Target, a DUF1311 domain-containing protein from Rhodospirillales: MFRSLAILSTFALLLATPAFAQDAQPSFDCAKASTTLEHAICSDDILSGIDADLAAIYTEALAQAADPETLRAEQRDWASQRSAACGIVPGADDDMVEISSAAHTCLIELYTARMANLAEASPVAGEVPDPARLLTGLWQLSDLIEAQDPALTGSGQKGRLIRLDRHSLSTLGGAGCAGPTLQPLAEARARPLDAEEAALIAKADAAQANSVEGVAGFCLGRLFALYLPGADGSLLVADASATYRLTRLSSGTP
Starting binder, a nanobody: QVKLEESGGGLVQAGRSLRLSCAASEHLLSITSMGWFRQAPGKERESVAVIKVETDKTSYADSVKGRFTISRDNAKKTLYLQMNSLKPEDTAVYYCAAKLRSNLPSLSWGQGTQVTVSS

Computed backbone of the complex, before any changes:
């Protein structure tokens, strides 16, 4: 009695791609950074990310603007005021410069306010939001509901800043996914899923029952995370490392 | 958090050379820039030389340009400052610093090493 084993000899060595949150780039070339503000943005994962997010929102707003020249002038003026608005003293071209935690908070608030203003100036009235636009932006962890990764237990997670982007996602525990496929939640529920993927949906449903609106992120064909809007604009997230709630700090809704 | 440890300071005659070393203990992958700073008695700390890890772009204070060379050895996790043609005005405590990429970057500092240049 011969056992026929079809052995697939594909020993393709999978090159582990780096965690993509660590490679966030701002809207400008950091090799050419020359001001205190530019150096501060280039060394800061959050500031780099929201600078890029603002540029994407601005580009979309510009494409839809009735008066693009006025919008360009407003953006240049806004950009030129960032240092003064946040008490950042102009300095020499020295990338060993620090900014205060107060200046850092100020920049986050300034950027998030500008993103909201740009979204209001170019509303897409009456359309159902793109699920990926529900994710895009800066979030703050407001509640750690359950941690599957033991490194996440205990105090110290609340208040953590998390940037979400349709092009790169990570779990709370730090596992990354470059180029995720984003689908409406209903399509994820309709797919045949393995036991681990089904358990992820069950965790999300236990924390926030039967959401109809939401986004499923897939990585290399496998369910990676679920993102479920709450009634108050919060976001419930279930990934392999944890189930947690986020509060939006920046608008990703143009 | 990175720990930085300077060595190679001491007393040296004007016109001679000295090489400072800064060993980093761990977490080098998040370092975006490293540099040497100095503080003379009664003076503010000043930047001497800076190297950007990603590009190896260097910058120098005008007072040391052409005499000092900053370099690093990734395999040894070590930053160097080669100081040639030393002058009494170079007398200071020399500090190694590293800038880490993070959500709120700050500089990590070594404890400093004394350099004294006698005339």
């Amino acid at each position: 009695m011969f056992r026929s084993l079809a052995i697939l000899s594909t020993f393709a060595l999978l090159l582990a791609t780096p965690a993509f949150a660590q490679d966030a780039q701002p809207s400008f070339d950091c090799a050419k950074a020359s001001t205190t503000l530019e150096h501060a943005i280039c060394s800061d994962d959050i500031l780099s990310g929201i600078d890029a997010d603002l540029a994407a929102i601005y580009t979309e707003a510009l494409a839809q603007a009735a008066d693009p020249e006025t919008l360009r002038a407003e953006q240049r003026d806004w950009a030129s005021q960032r240092s003064a608005a946040c008490g950042i003293v102009p300095g020499a071209d020295d990338d060993m410069v620090e900014i205060s935690s107060a200046a850092h908070t100020c920049l986050i608030e300034l950027y998030t306010a500008r993103m909201a203003n740009l979204a209001e100036a170019s509303p897409v009235a009456g359309e159902v939001p793109d699920p990926a636009r529900l994710l895009t932006g800066l979030w703050q962890l407001s509640d750690l509901i359950e941690a599957q990764d033991p490194a996440l237990t205990g105090s110290g997670q609340k208040g953590r800043l998390i940037r979400l982007d349709r092009h790169s996602l990570s779990t709370l525990g730090g596992a990354g996914c470059a180029g995720p496929t984003l689908q409406p939640l209903a399509e994820a529920r309709a797919r045949p899923l393995d036991a681990e993927e089904a358990a992820l949906i069950a965790k999300a449903d236990a924390a926030q029952a039967n959401s109809v609106e939401g986004v499923a992120g897939f990585c290399l064909g496998r369910l990676f995370a679920l993102y479920l809007p709450g009634a108050d604009g919060s976001l419930l997230v279930a990934d392999a490392s944890a189930t947690y709630r986020l509060t939006r700090l920046s608008s990703g809704t143009p | 958090q990175v720990k930085l440890e300077e060595s190679g300071g001491g007393l040296v005659q004007a016109g001679r050379s000295l090489r400072l070393s800064c060993a980093a203990s761990e977490h080098l992958l998040s370092i975006t820039s490293m540099g040497w700073f100095r503080q003379a008695p009664g003076k503010e700390r000043e930047s001497v030389a800076v190297i950007k890890v990603e590009t190896d772009k260097t910058s120098y204070a005008d007072s040391v340009k052409g005499r000092f060379t900053i370099s690093r050895d990734n395999a040894k996790k070590t930053l160097y400052l080669q100081m040639n043609s030393l002058k009494p005005e170079d007398t200071a405590v020399y500090y190694c610093a590293a800038k880490l990429r993070s959500n709120l970057p700050s500089l990590s500092w070594g404890q400093g090493t004394q350099v004294t240049v006698s005339s």

The target site combines two helical stretches, one around H39 to S48 and one at S101 and H104, with loops that include A24 to A33 and D93 to S100. It is rich in acid (D29, D44, D45, D93, D94, D95, E98), with M96 as a greasy spot among the charges. The binder meets it with its three variable loops, CDR1, CDR2 and CDR3. Both chains are numbered sequentially from their first residue, not by an antibody scheme. Everything here, structures and outcomes alike, is computed rather than measured: the verdicts are a model's forecasts of binding. The starting binder has no reliably placed pose, and it serves as the first baseline.

Problem: N103 sits in CDR3 of the binder, and its contacts in the baseline are not reliably known. Categorise the mutation N103→R: predicted affinity-enhancing, affinity-reducing or affinity-neutral?
Solution: Affinity-neutral, by prediction. The baseline stays as it is. R103 comes only marginally close to the target's Q25, so the added length and positive charge find no firm partner, which may be why little changes.

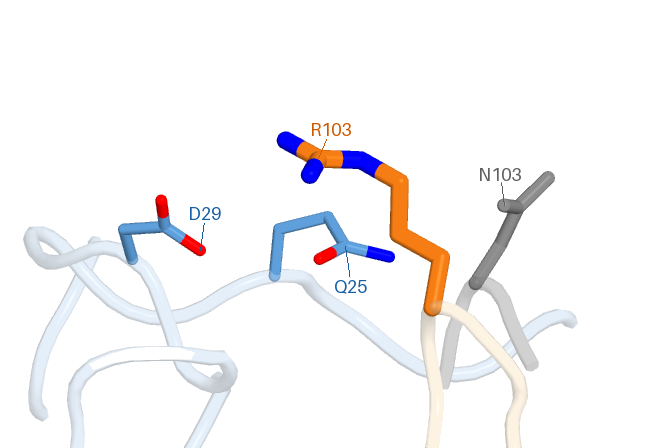
N103→R, with the old side chain in gray, the new one in orange and target residues Q25 and D29 in blue; the old binder is laid onto the new pose. Here and below, any dashes link polar atoms that lie close in one sampled model; the discussion ignores those that don't recur across predictions.

Problem: The same CDR3 residue can also lose its side chain altogether. Evaluate how N103→G affects this binder compared with the baseline, whose contacts here are still uncertain.
Solution: The mutant is predicted to underperform the baseline, which is kept. G103 has no dependable placement either, so the contacts cannot explain the result. Glycine does make a loop more flexible, and that may contribute.

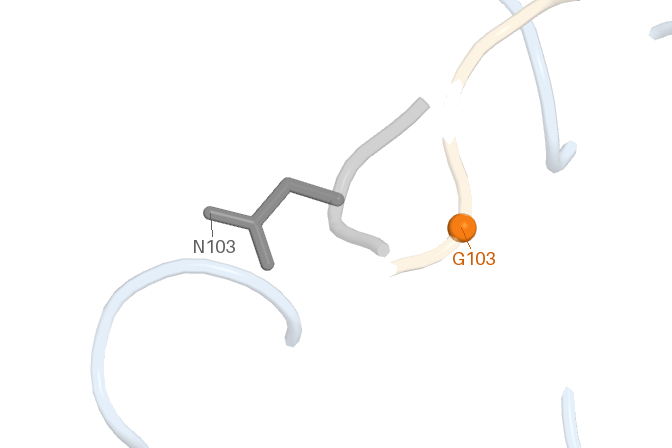
N103→G, with the old binder laid onto the new pose; no target residue is close enough to be drawn.

Problem: V50 is a small greasy residue in CDR2, again without a trustworthy set of contacts. Classify the V50→H mutant as affinity-enhancing, affinity-reducing or neutral toward the target.
Solution: Affinity-enhancing, by prediction, and V50→H becomes part of the baseline. H50 hydrogen-bonds to the target's D94 and rests against M96. Histidine can pair with an acid and still lie against a greasy neighbour, whereas valine can do only the second; this probably suits a site where the two sit side by side.

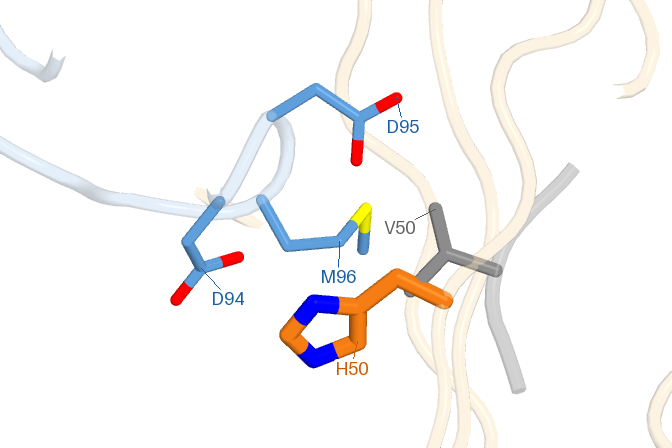
V50→H beside target residues D94, D95 and M96.

Problem: S102, in CDR3, joins the target through its backbone, which hydrogen-bonds with the backbone of S43 and D45. If we swap in the S102→R mutant, is the binder expected to hold onto the target any differently?
Solution: Yes, it is predicted to lose hold, and by a large margin. The baseline keeps S102. The mutant has no dependable pose, so no replacement contacts can be read. Arginine's charge might look attractive near D45, but its bulk probably doesn't fit where the two backbones run so close.

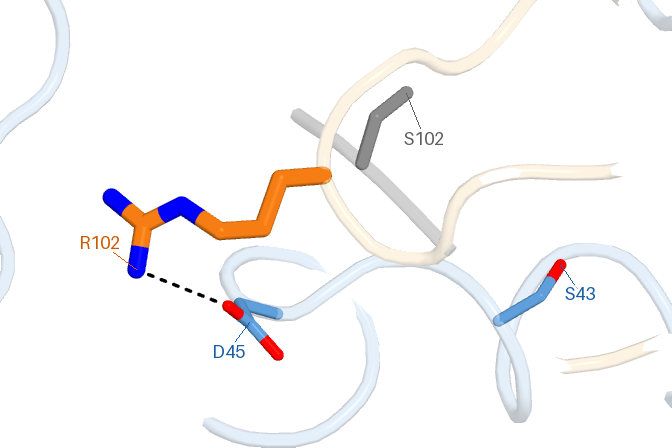
S102→R near target residues S43 and D45.

Problem: S106, also in CDR3, makes only a marginal contact with the target's E98. Quick sanity check on S106→A: predicted gain, loss or wash?
Solution: Loss, and a large one by prediction, so S106 stays. The mutant's pose is unreliable. The mutation removes just a hydroxyl group, and so slight a contact with E98 doesn't account for so big a drop; the cause remains open.

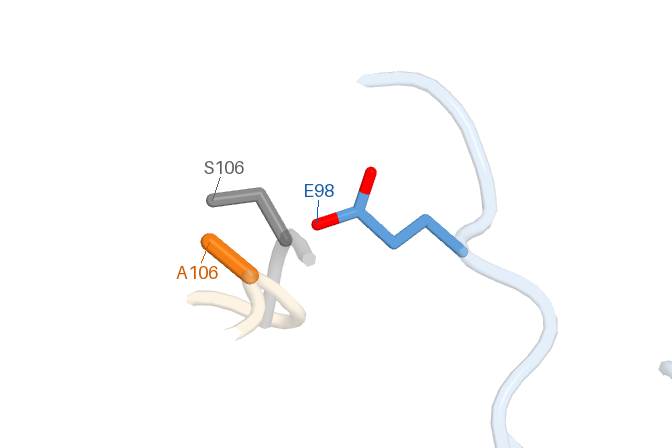
S106→A near target residue E98.

Problem: Back at S102, whose backbone pairs with that of S43 and D45, a gentler mutation is S102→T, which keeps the hydroxyl and adds one methyl group. Is complex formation with the target predicted to be favoured or disfavoured?
Solution: Strongly disfavoured, by prediction, and the baseline is unchanged. Once more no reliable pose emerges. Threonine is far smaller than arginine and carries no charge, so the two mutants together suggest that any added bulk is poorly tolerated here.

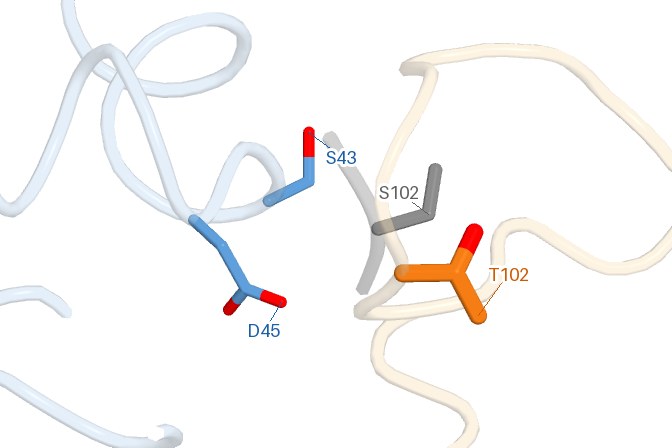
S102→T near target residues S43 and D45, with the mutant laid onto the earlier design's pose.

Problem: G35 lies in CDR1 and only grazes the target's M96. Categorise G35→F, which puts a large aromatic ring where there was no side chain: predicted affinity-enhancing, affinity-reducing or affinity-neutral?
Solution: Affinity-reducing, strongly so by prediction, and G35 is retained. A ring might be expected to enjoy M96, but the mutant gives no dependable pose. The likeliest reading is that there is no room for so large a group.

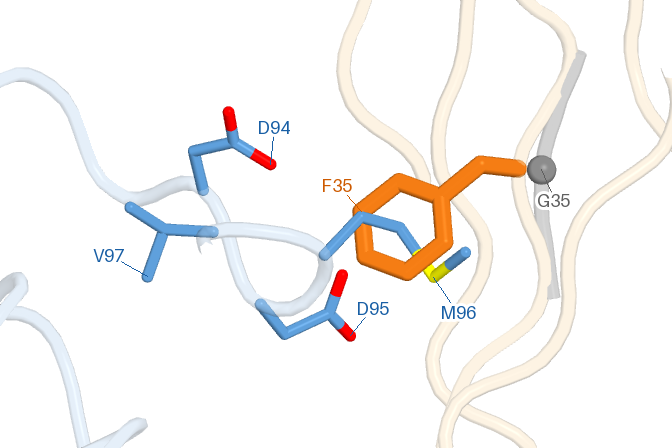
G35→F near target residues D94, D95, M96 and V97, with the mutant laid onto the earlier design's pose.

Problem: T32, another CDR1 residue, makes slight contact with the target's S43. Evaluate how T32→Y affects this binder compared with the baseline.
Solution: The mutant is predicted to outperform the baseline by a wide margin, and T32→Y is carried forward alongside V50→H. Y32 hydrogen-bonds to H39 and packs against H39, C42, S43 and D95. Nearby, H50 now hydrogen-bonds to D95, and the backbone of L104 bonds to D44, while R101 gives up its packing on D45. Tyrosine offers both a broad ring and a hydroxyl, which probably lets it fill a surface that threonine hardly reaches.

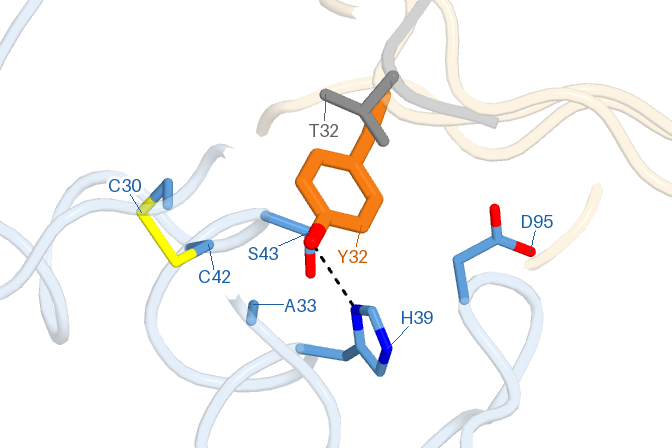
T32→Y among target residues C30, A33, H39, C42, S43 and D95.

Problem: In the new baseline, N103 of CDR3 has a clear role, packing on the target's I46. Classify the N103→D mutant as affinity-enhancing, affinity-reducing or neutral toward the target.
Solution: Affinity-reducing, by prediction, so N103 remains. D103 makes only weak contact with D44, I46 and H104, and the backbone bond from L104 to D44 disappears, though P105 gains a backbone pairing with I99. Placing a negative charge beside the target's D44 is a plausible cause, since like charges repel.

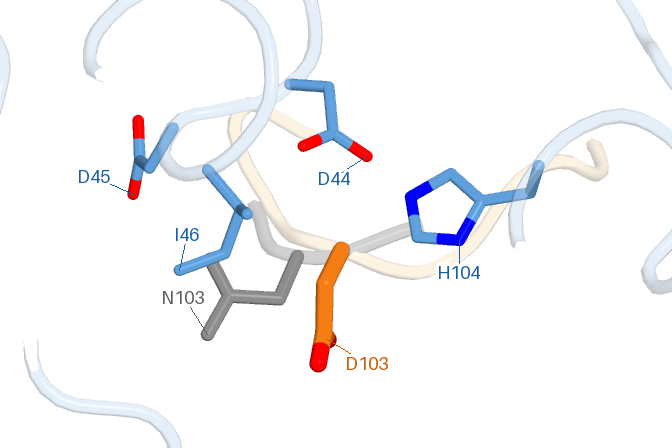
N103→D near target residues D44, D45, I46 and H104.

Problem: K57, in CDR2, forms a salt bridge with the target's D93. If we swap in the K57→R mutant, is the binder expected to hold on any differently?
Solution: Not really; the prediction is about the same as before, and the baseline keeps its lysine. R57 hydrogen-bonds to the backbone of A31 and A33 in place of the bridge to D93. One polar anchor seems to be traded for another, which would fit an even result.

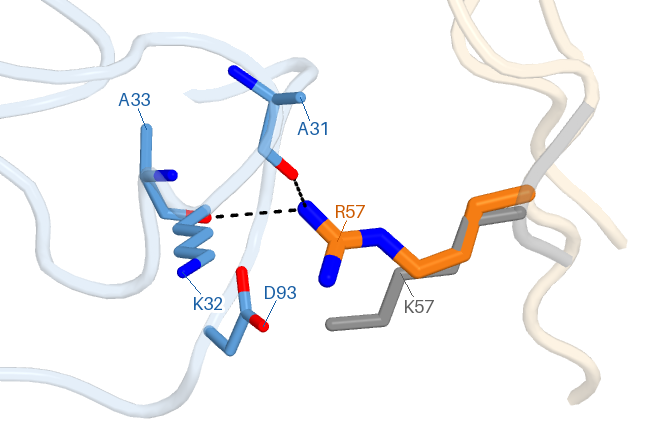
K57→R near target residues A31, K32, A33 and D93.

Problem: Y32 now hydrogen-bonds to H39 and packs on H39, C42, S43 and D95. Quick sanity check on Y32→S, which keeps a hydroxyl but discards the ring: predicted gain, loss or wash?
Solution: Loss, and a large one by prediction; the tyrosine stays. The mutant has no reliable pose, so its contacts can't be listed. A hydroxyl on a short side chain evidently doesn't stand in for the tyrosine, presumably because the ring's packing goes with it.

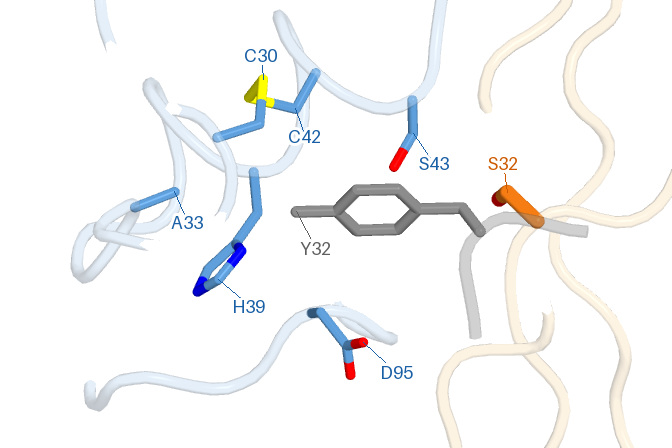
Y32→S near target residues C30, A33, H39, C42, S43 and D95.

Problem: K52, in CDR2, uses its side chain to hydrogen-bond to the backbone of the target's C30. Is complex formation predicted to be favoured or disfavoured by K52→Y?
Solution: Favoured, by prediction, and K52→Y joins V50→H and T32→Y in the baseline. Y52 keeps the bond to the backbone of C30 and also packs on H39 and D95, while E54 nearby comes to rest on A31. The aromatic ring probably adds contact surface without giving up the polar link.

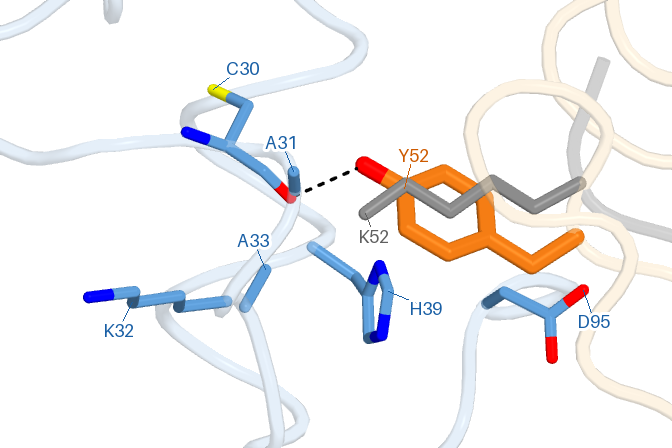
K52→Y among target residues C30, A31, K32, A33, H39 and D95.

Problem: L107, near the end of CDR3, packs on the target's E98 and hydrogen-bonds to it through its own backbone. Categorise L107→H: predicted affinity-enhancing, affinity-reducing or affinity-neutral?
Solution: Affinity-reducing, by a large margin in the prediction, and L107 is kept. H107 still bonds to E98 and packs on both E98 and M96, so the local contacts look healthy. The whole pose shifts, however, and S33 loses its bond to the backbone of D95 while Y32 no longer packs on D95. The damage may therefore lie in the rearrangement rather than at position 107 itself.

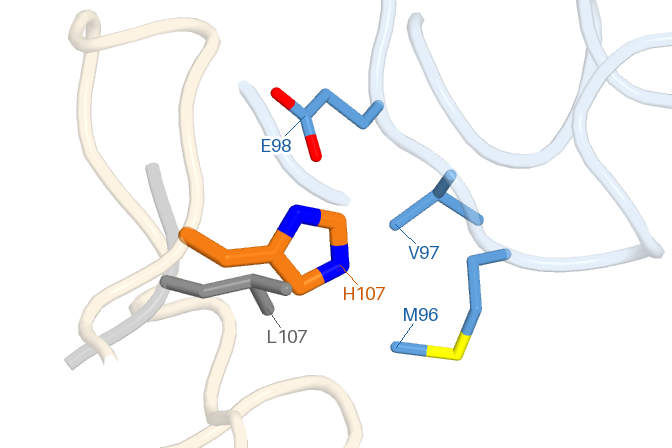
L107→H near target residues M96, V97 and E98.

Problem: Y32 can also give way to a greasy side chain without a ring or hydroxyl. Evaluate how Y32→L affects this binder compared with the baseline, in which Y32 bonds to H39 and packs on H39, C42, S43 and D95.
Solution: The mutant is predicted to underperform by a wide margin, so Y32 holds its place. L32 packs only on S43, and Y52 loses its bond to the backbone of C30. Leucine is greasy but can't form the hydrogen bond to H39 and lacks the flat ring, so greasiness alone seems insufficient.

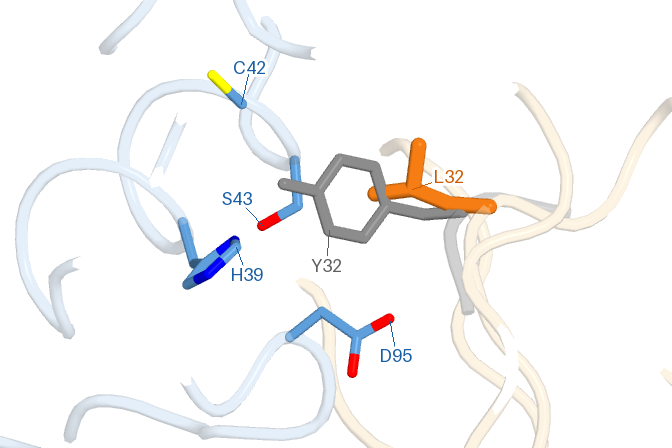
Y32→L near target residues H39, C42, S43 and D95.

Problem: P105, in CDR3, packs on the target's S43 and D44. Classify the P105→A mutant as affinity-enhancing, affinity-reducing or neutral toward the target.
Solution: Affinity-reducing, by prediction, and the proline stays. A105 still touches S43 but no longer D44, and K99 loses its bond to the backbone of D95. Alanine is smaller and leaves the loop freer than proline does, and either could plausibly contribute.

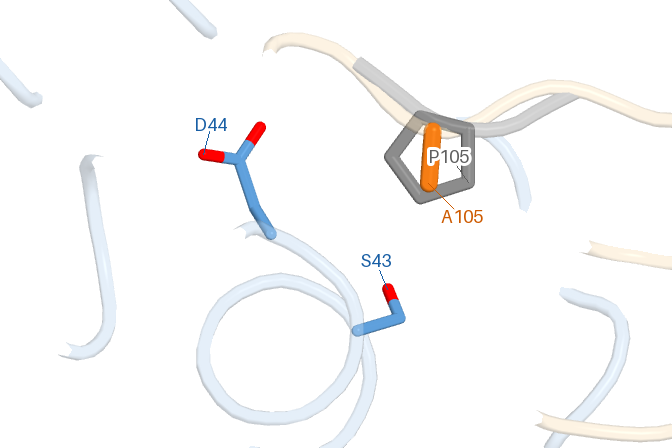
P105→A near target residues S43 and D44.

The best design is therefore the starting binder with T32→Y + V50→H + K52→Y, predicted to be far better than the start: QVKLEESGGGLVQAGRSLRLSCAASEHLLSIYSMGWFRQAPGKERESVAHIYVETDKTSYADSVKGRFTISRDNAKKTLYLQMNSLKPEDTAVYYCAAKLRSNLPSLSWGQGTQVTVSS

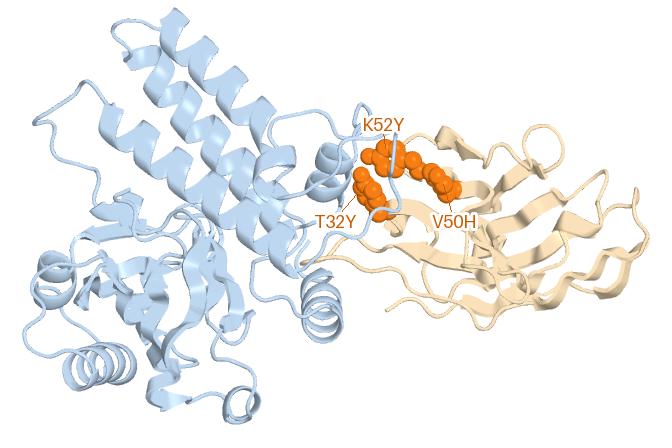
The whole final complex, with the target in pale blue, the binder in pale orange and the side chains that differ from the start as orange spheres.

Problem: What does this target want from a binder?
Solution: The predictions favor a tyrosine at position 32, reaching H39, C42, S43 and D95; serine and leucine both fare far worse there, as the original threonine did. They favor a second aromatic at 52, which bonds to the backbone of C30 and packs on H39 and D95, and a histidine at 50, which can serve both the acids and M96. Position 57 appears to need a positive charge, with lysine and arginine about equal. In CDR3, R101 bridges to D45 but was never varied, so its importance is only inferred. The predictions also favor keeping S102 small, since its backbone pairs with S43 and D45, leaving G35 without a side chain, and retaining P105, S106 and L107, though the reason for S106 is unclear. At 103, asparagine is the safe choice: aspartate and glycine look worse, while arginine looked neutral, though only before the other mutations were in place. Above all, avoid bulk where the backbones meet, and be wary of adding negative charge to a binder facing so acidic a surface.